Designing a minibinder for a bacterial methyltransferase domain

The target is a bacterial protein containing the DNA-binding domain of methylated-DNA-[protein]-cysteine S-methyltransferase, and the sequence here may cover just one domain. Its binding site spans helices and loops rich in lysine and arginine.

Target sequence: MSNISFLEKLQTAPQATFHKLDVVKSKRMAGAQTLYIPSVSDVAETIRKIPKGETKTIEQLRDDLAKIGKADTACPAKTIKYWKWMASLNESPVKYPEYDIPWWRVLKSGKPSRHMPGGIENQLKILKAEGVDIKL

Starting binder, 89 residues: MEEEIEERVEEIMERFAEAGIYAILDGDDPVEGSLEFYASSSGRRKVFRISILFDDDGKAYFYVTGPPGFRRDLDEDDFEELLEFLRSQ

Structure prediction before any mutation:
Amino acid sequence: MSNISFLEKLQTAPQATFHKLDVVKSKRMAGAQTLYIPSVSDVAETIRKIPKGETKTIEQLRDDLAKIGKADTACPAKTIKYWKWMASLNESPVKYPEYDIPWWRVLKSGKPSRHMPGGIENQLKILKAEGVDIKL
Amino acid sequence: MEEEIEERVEEIMERFAEAGIYAILDGDDPVEGSLEFYASSSGRRKVFRISILFDDDGKAYFYVTGPPGFRRDLDEDDFEELLEFLRSQ
Repeated sequence: MSNISFLEKLQTAPQATFHKLDVVKSKRMAGAQTLYIPSVSDVAETIRKIPKGETKTIEQLRDDLAKIGKADTACPAKTIKYWKWMASLNESPVKYPEYDIPWWRVLKSGKPSRHMPGGIENQLKILKAEGVDIKL
Repeated sequence: MEEEIEERVEEIMERFAEAGIYAILDGDDPVEGSLEFYASSSGRRKVFRISILFDDDGKAYFYVTGPPGFRRDLDEDDFEELLEFLRSQ
């Protein structure tokens, strides 16, 4: 996938939305009654606020996004998707400030992801340089 | 598109079965990723709910819950790790 494809997807992504969940959808969201579907900007800002030397899981980002949207929960799919798209875009030689976020500070289940740029080794290396030593 | 998603769900269920994970499909509309199923490894008493969500590109996302406070937000890239996790439970 080319870097221009990721940029286009980020630039054309929909605005944030708020939803009341019916009984079926609430059950899927662990009993949440309201759902925030974040914008790219919401996800980018939330990740940008993670300080050097700290990490957050995808689940913790969703909690932060839910607070932003004043909802019980936030969409896991958009959270993961926008994080991965911005990470992929940030490996290009051309940087875009609105999408230039510290993607390596985000963990899945407390672990680096092999599907992020440069794989597990790269994410571990960057984190270690920031003082974060993740035990696998 | 609905037929393609149904085939994807069937493949996922087959993968659970091949891994020895007993799953029950609690069917909803598969187009919106409304499917929910329960997985339990080797007849042990931990039960996990796995909601499958498909985005407009057909990519699958998994929202996994179970014991109180347990949450995992995964996508199809994490599927093998999800299988291993469930088998270890």

All structures and changes in binding described here are predicted, and none has been measured. Each mutant is made from and compared with the template, the best design so far, and its edits are kept only if it comes out ahead.

1. Problem: What does L74Y do in the binder's fifth strand? Solution: The modelled interaction gets weaker. Leu74 only grazes target Ile80, and tyrosine merely brushes target Ile80 and Ser109. Binder Ser34 also comes to rest against target Arg28, so the contacts do not explain the decline.

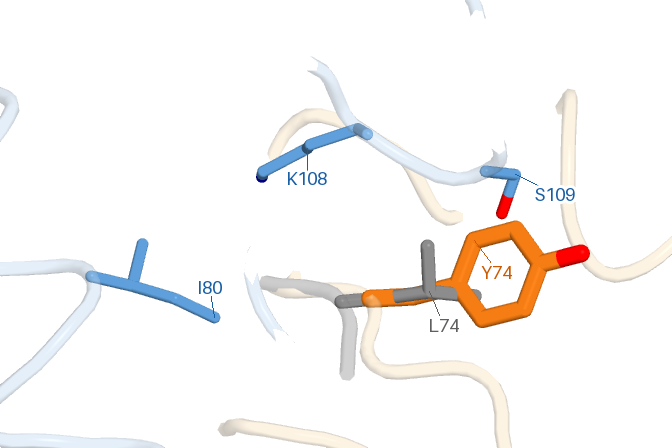
L74Y, with the old side chain gray, the new one orange, and target Ile80, Lys108 and Ser109 blue. Dashes in these pictures mark polar contacts in a single prediction; the description keeps to bonds found in a majority of the models.

2. Problem: How does L53W+D78E, in the third strand and a loop, fare? Solution: It comes out behind in the prediction. Leu53 has no steady partner, whereas tryptophan lies against target Met29. Glu78 keeps the aspartate's packing and salt bridge with target Lys108 and also pairs with target Lys84. The bulkier side chains may carry a cost that outweighs these additions, but neither edit is isolated.

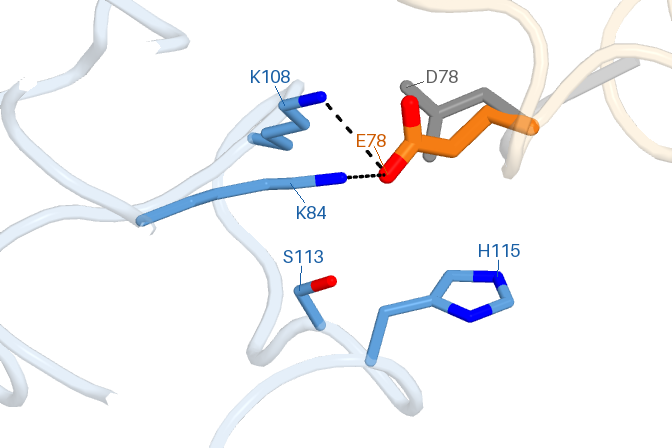
D78E with target Lys84, Lys108, Ser113 and His115.

3. Problem: What follows from S51R in the third strand? Solution: Predicted binding is essentially unchanged, and the template stays. Ser51 skims target Arg28, while arginine packs against it and hydrogen-bonds to its backbone. Binder Asp55 stops packing against target Lys81, which may offset the gain.

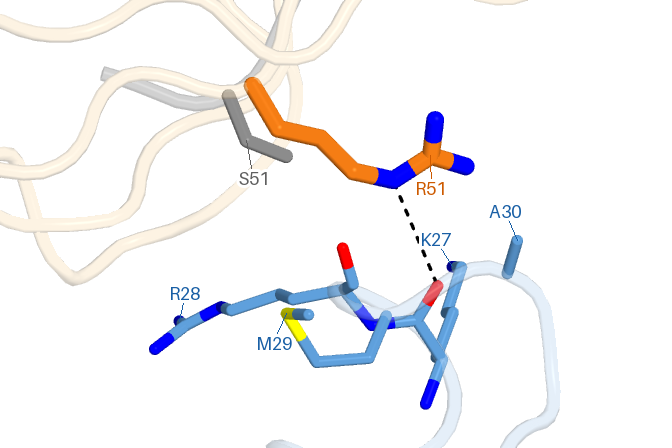
S51R with target Lys27, Arg28, Met29 and Ala30.

4. Problem: What about K59R+D77Y, in the fourth strand and a loop? Solution: The modelled interaction gets far weaker, and the binder cannot be placed reliably. In the template, Lys59 sits near the like-charged target Lys84, while Asp77 forms a salt bridge with that lysine and holds target His115 through packing and a backbone hydrogen bond. Removing the acid while keeping a positive charge nearby is a plausible cause, though either edit could contribute.

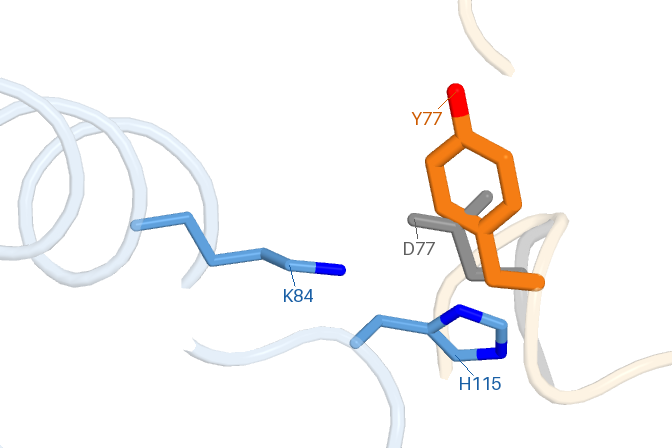
D77Y with target Lys84 and His115.

5. Problem: How does D57R+D75Y, in a loop and the fifth strand, compare? Solution: It falls far behind in the prediction, with no dependable bound arrangement. The template's Asp57 pairs with target Lys9, and its Asp75 rests on target Ile80 while bridging Lys84 and Lys108. Both edits remove an acid facing lysine, which probably spoils the charge match.

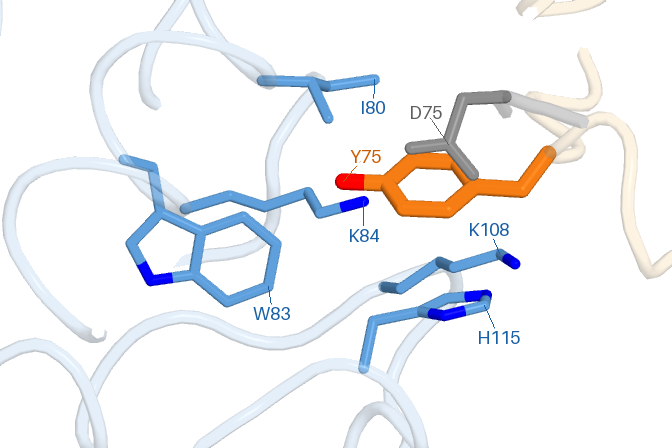
D75Y with target Ile80, Trp83, Lys84, Lys108 and His115.

6. Problem: What does T65I+D77S do in the fourth strand and a loop? Solution: A weaker modelled interaction results. Ile65 settles against target Ala30, which threonine hardly reaches, and binder Ser34 gains packing with target Arg28. Ser77 keeps the contacts with target His115, but its link to target Lys84 becomes a hydrogen bond instead of a salt bridge. The lost charge may matter more than the added packing, although the edits are not separated.

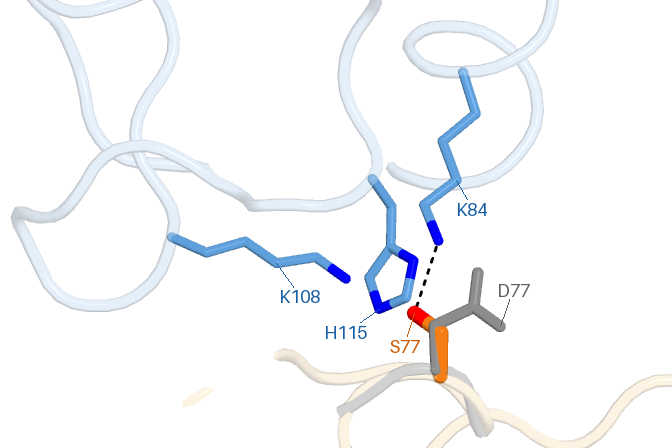
D77S with target Lys84, Lys108 and His115.

7. Problem: What is the effect of D73E in the fifth strand? Solution: The modelled interaction becomes much weaker, leaving no trustworthy placement. Asp73 nestles among target Ile58, Glu59, Arg62 and Pro76, with a backbone hydrogen bond to Glu59 and a salt bridge to Arg62. Glutamate keeps the charge but adds a methylene group, which suggests that this spot has little room for extra length.

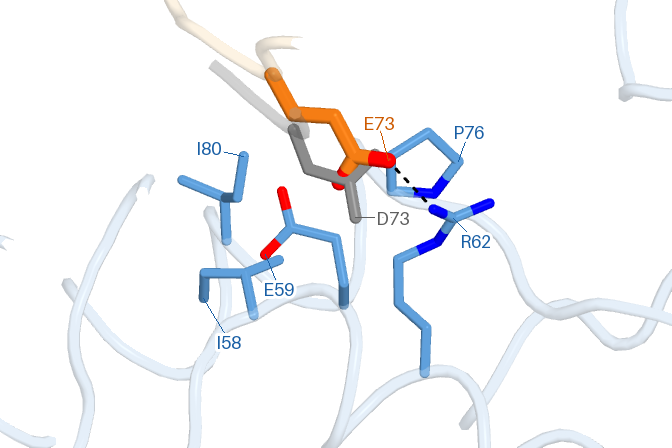
D73E with target Ile58, Glu59, Arg62, Pro76 and Ile80.

8. Problem: How does Y61L in the fourth strand fare? Solution: The prediction puts it far behind and finds no convincing complex. Tyr61 lies against target Ala77, Ile80 and Lys81. Leucine is hydrophobic too, but probably cannot replace the reach and broad face of the ring.

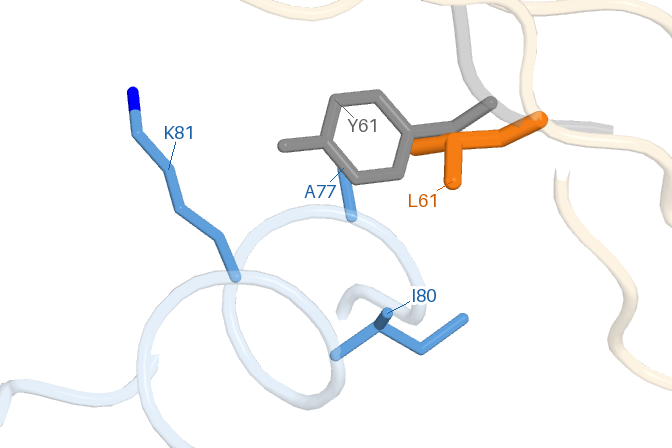
Y61L with target Ala77, Ile80 and Lys81.

9. Problem: What happens with Y38F+Y61L, in the second and fourth strands? Solution: Again the modelled interaction is far weaker, and the binder's position is uncertain. Tyr38 makes only glancing contact with target Lys27, and removing its hydroxyl brings no rescue. Y61L alone already produces this kind of decline.

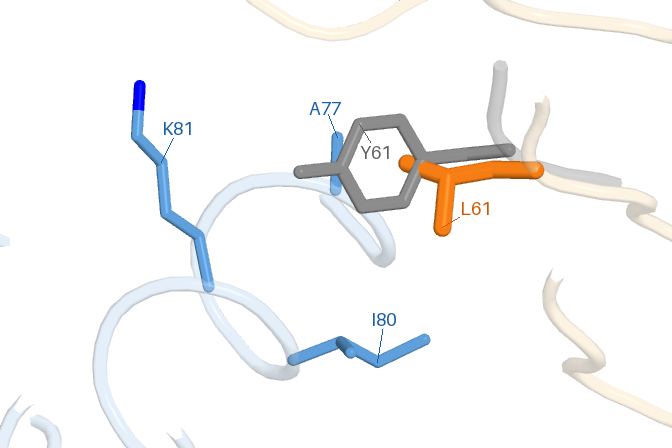
Y61L from Y38F+Y61L, with target Ala77, Ile80 and Lys81.

10. Problem: What about D55E+Y61F, in the third and fourth strands? Solution: This mutant comes out behind in the prediction. Glu55 keeps the salt bridge to target Lys81 and adds one to Lys78, while its packing shifts from Lys81 to Ala77. Phe61 still covers target Ala77 and Ile80 but leaves Lys81, and binder Tyr63 loses its packing with target Arg62. The setback is smaller than with leucine, consistent with a need for a ring, though the paired edits blur the cause.

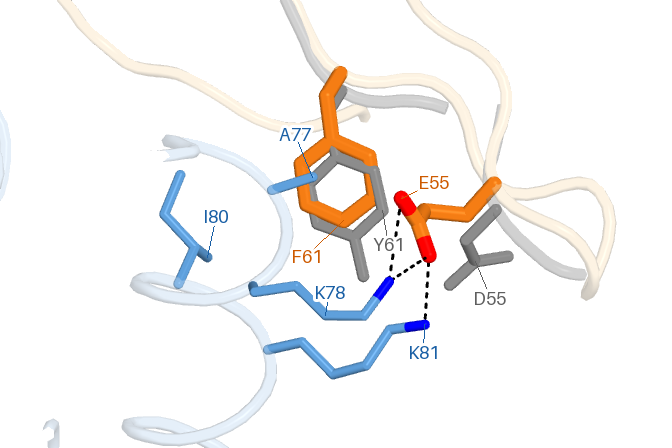
D55E+Y61F with target Ala77, Lys78, Ile80 and Lys81.

11. Problem: What does D28H do in the first strand? Solution: The modelled interaction gets stronger, and this mutant becomes the template. Binder Asp28 lightly touches target Val24 and Arg28, whereas histidine has no steady target contact. Binder Tyr63 also stops packing against target Arg62. These contacts leave the gain unexplained.

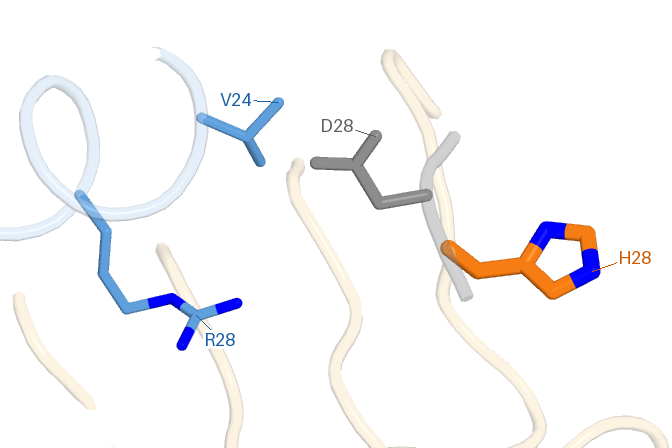
D28H with target Val24 and Arg28.

12. Problem: How does F16L+S51T, in the first helix and third strand, compare? Solution: It comes out ahead in the prediction, and both edits join the template. Binder position 16 has no steady target contact before or after. Ser51 now packs against target Arg28, and threonine instead hydrogen-bonds to that residue's backbone. Binder Glu36 and Leu53 gain packing with target Arg28 and Pro76 respectively, binder Asp56 pairs with target Lys81, and binder Lys59 no longer crowds target Lys84. A small resettling of the interface may be responsible, but neither edit can be credited alone.

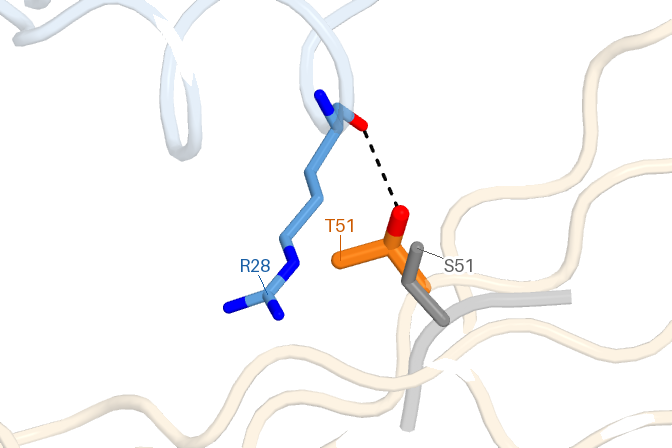
S51T with target Arg28.

13. Problem: What follows from the loop edit D78S? Solution: The modelled interaction gets far weaker. Asp78 packs against target Lys108 and forms a salt bridge with it, while serine offers only a hydrogen bond. Binder Arg72 also loses its hydrogen bond to target Ser109. A new salt bridge from binder Asp26 to target Lys27 and packing of binder Thr51 against target Arg28 do not compensate, suggesting that the charge facing Lys108 matters.

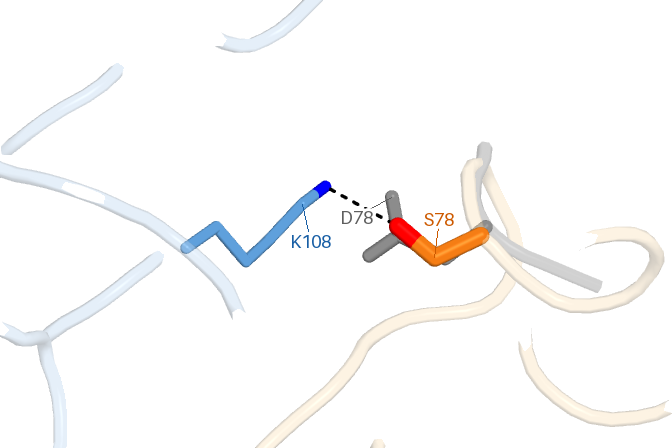
D78S with target Lys108.

14. Problem: What does L35T+E81D do in the second strand and second helix? Solution: The prediction puts it ahead, so the template takes both edits. Neither Leu35 nor Thr35 steadily touches the target, and binder Asp81 retains the glutamate's salt bridge to target Arg114. Elsewhere, binder Asp26 and Glu32 form salt bridges with target Lys27 and Arg28 respectively, and binder Ser34 hydrogen-bonds to Arg28. The contacts that binder Glu36, Thr51 and Leu53 gain in mutant 12 disappear. The new polar contacts may explain the result, though each edit's share is unknown.

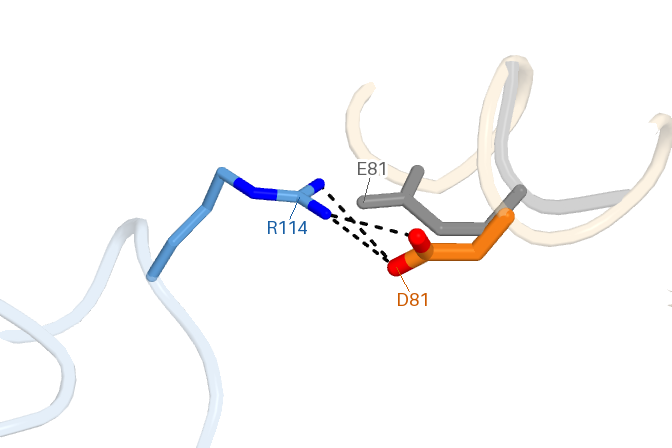
E81D with target Arg114.

15. Problem: How does R49M in the third strand fare? Solution: The modelled interaction weakens. Arg49 lies against target Lys27 despite their like charges, and methionine removes that repulsion while touching both Lys27 and Arg28. However, binder Glu32 loses its salt bridge and Leu53 its packing with target Arg28, and binder Tyr38 loses a hydrogen bond to target Lys27. Arginine may help organize these neighbors.

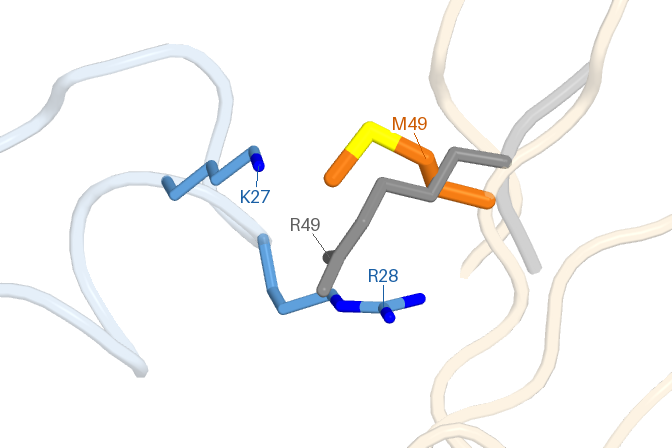
R49M with target Lys27 and Arg28.

16. Problem: What is the effect of V31I+S34M, in a loop and the second strand? Solution: It comes out behind in the prediction. Binder position 31 has no steady target contact with either side chain. Met34 trades serine's hydrogen bond to target Arg28 for packing, while binder Leu53 and Tyr63 stop packing against that arginine. Tyr63 also loses its hydrogen bond to the backbone of target Ala77. Methionine may disturb the fit around Arg28, but V31I cannot be ruled out.

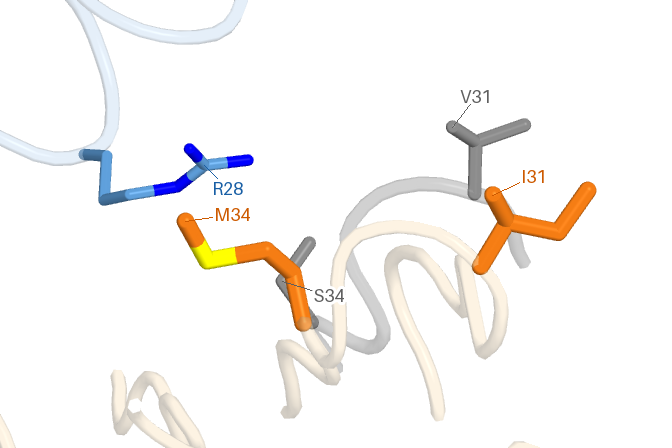
V31I+S34M with target Arg28.

The best design is mutant 14, which carries F16L+D28H+L35T+S51T+E81D. It comes out far ahead of the starting binder in the prediction, with a confidently modelled interface.

Final sequence: MEEEIEERVEEIMERLAEAGIYAILDGHDPVEGSTEFYASSSGRRKVFRITILFDDDGKAYFYVTGPPGFRRDLDEDDFEDLLEFLRSQ

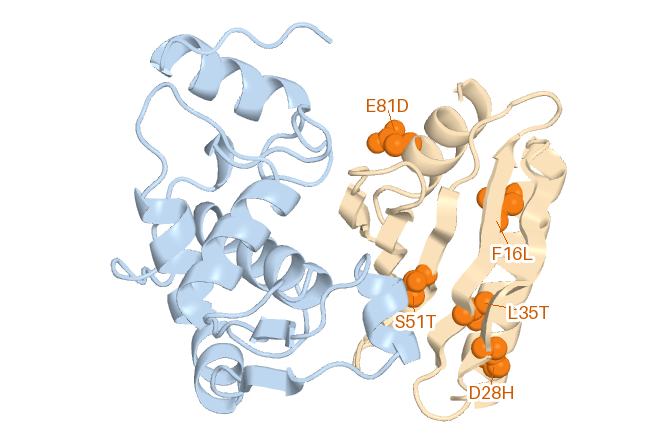
The final complex, with the target pale blue, the binder pale orange, and side chains that differ from the start as orange spheres.

The predictions favor a binder that meets this target's positive charges with acids. Binder Asp75, Asp77 and Asp78 engage the patch formed by target Lys84 and Lys108, binder Asp55 and Asp57 face target Lys81, and binder Asp81 pairs with target Arg114. Single edits support a short acid at binder position 73, beside target Arg62, and aspartate over serine at 78. They also favor tyrosine over leucine at 61, against target Ala77 and Ile80, while nearby binder Tyr63 covers target Met29 and Pro76.

Around target Lys27 and Arg28, the favored arrangement is largely polar, with binder acids at 26, 32 and 36, hydroxyl groups at 34, 38 and 51, and arginine retained at 49. Positions without steady target contacts also deserve attention, as D28H shows. The predictions argue against removing the acids that face lysines, lengthening Asp73, giving up the ring at 61, or assuming that a larger side chain helps simply because it touches more of the target.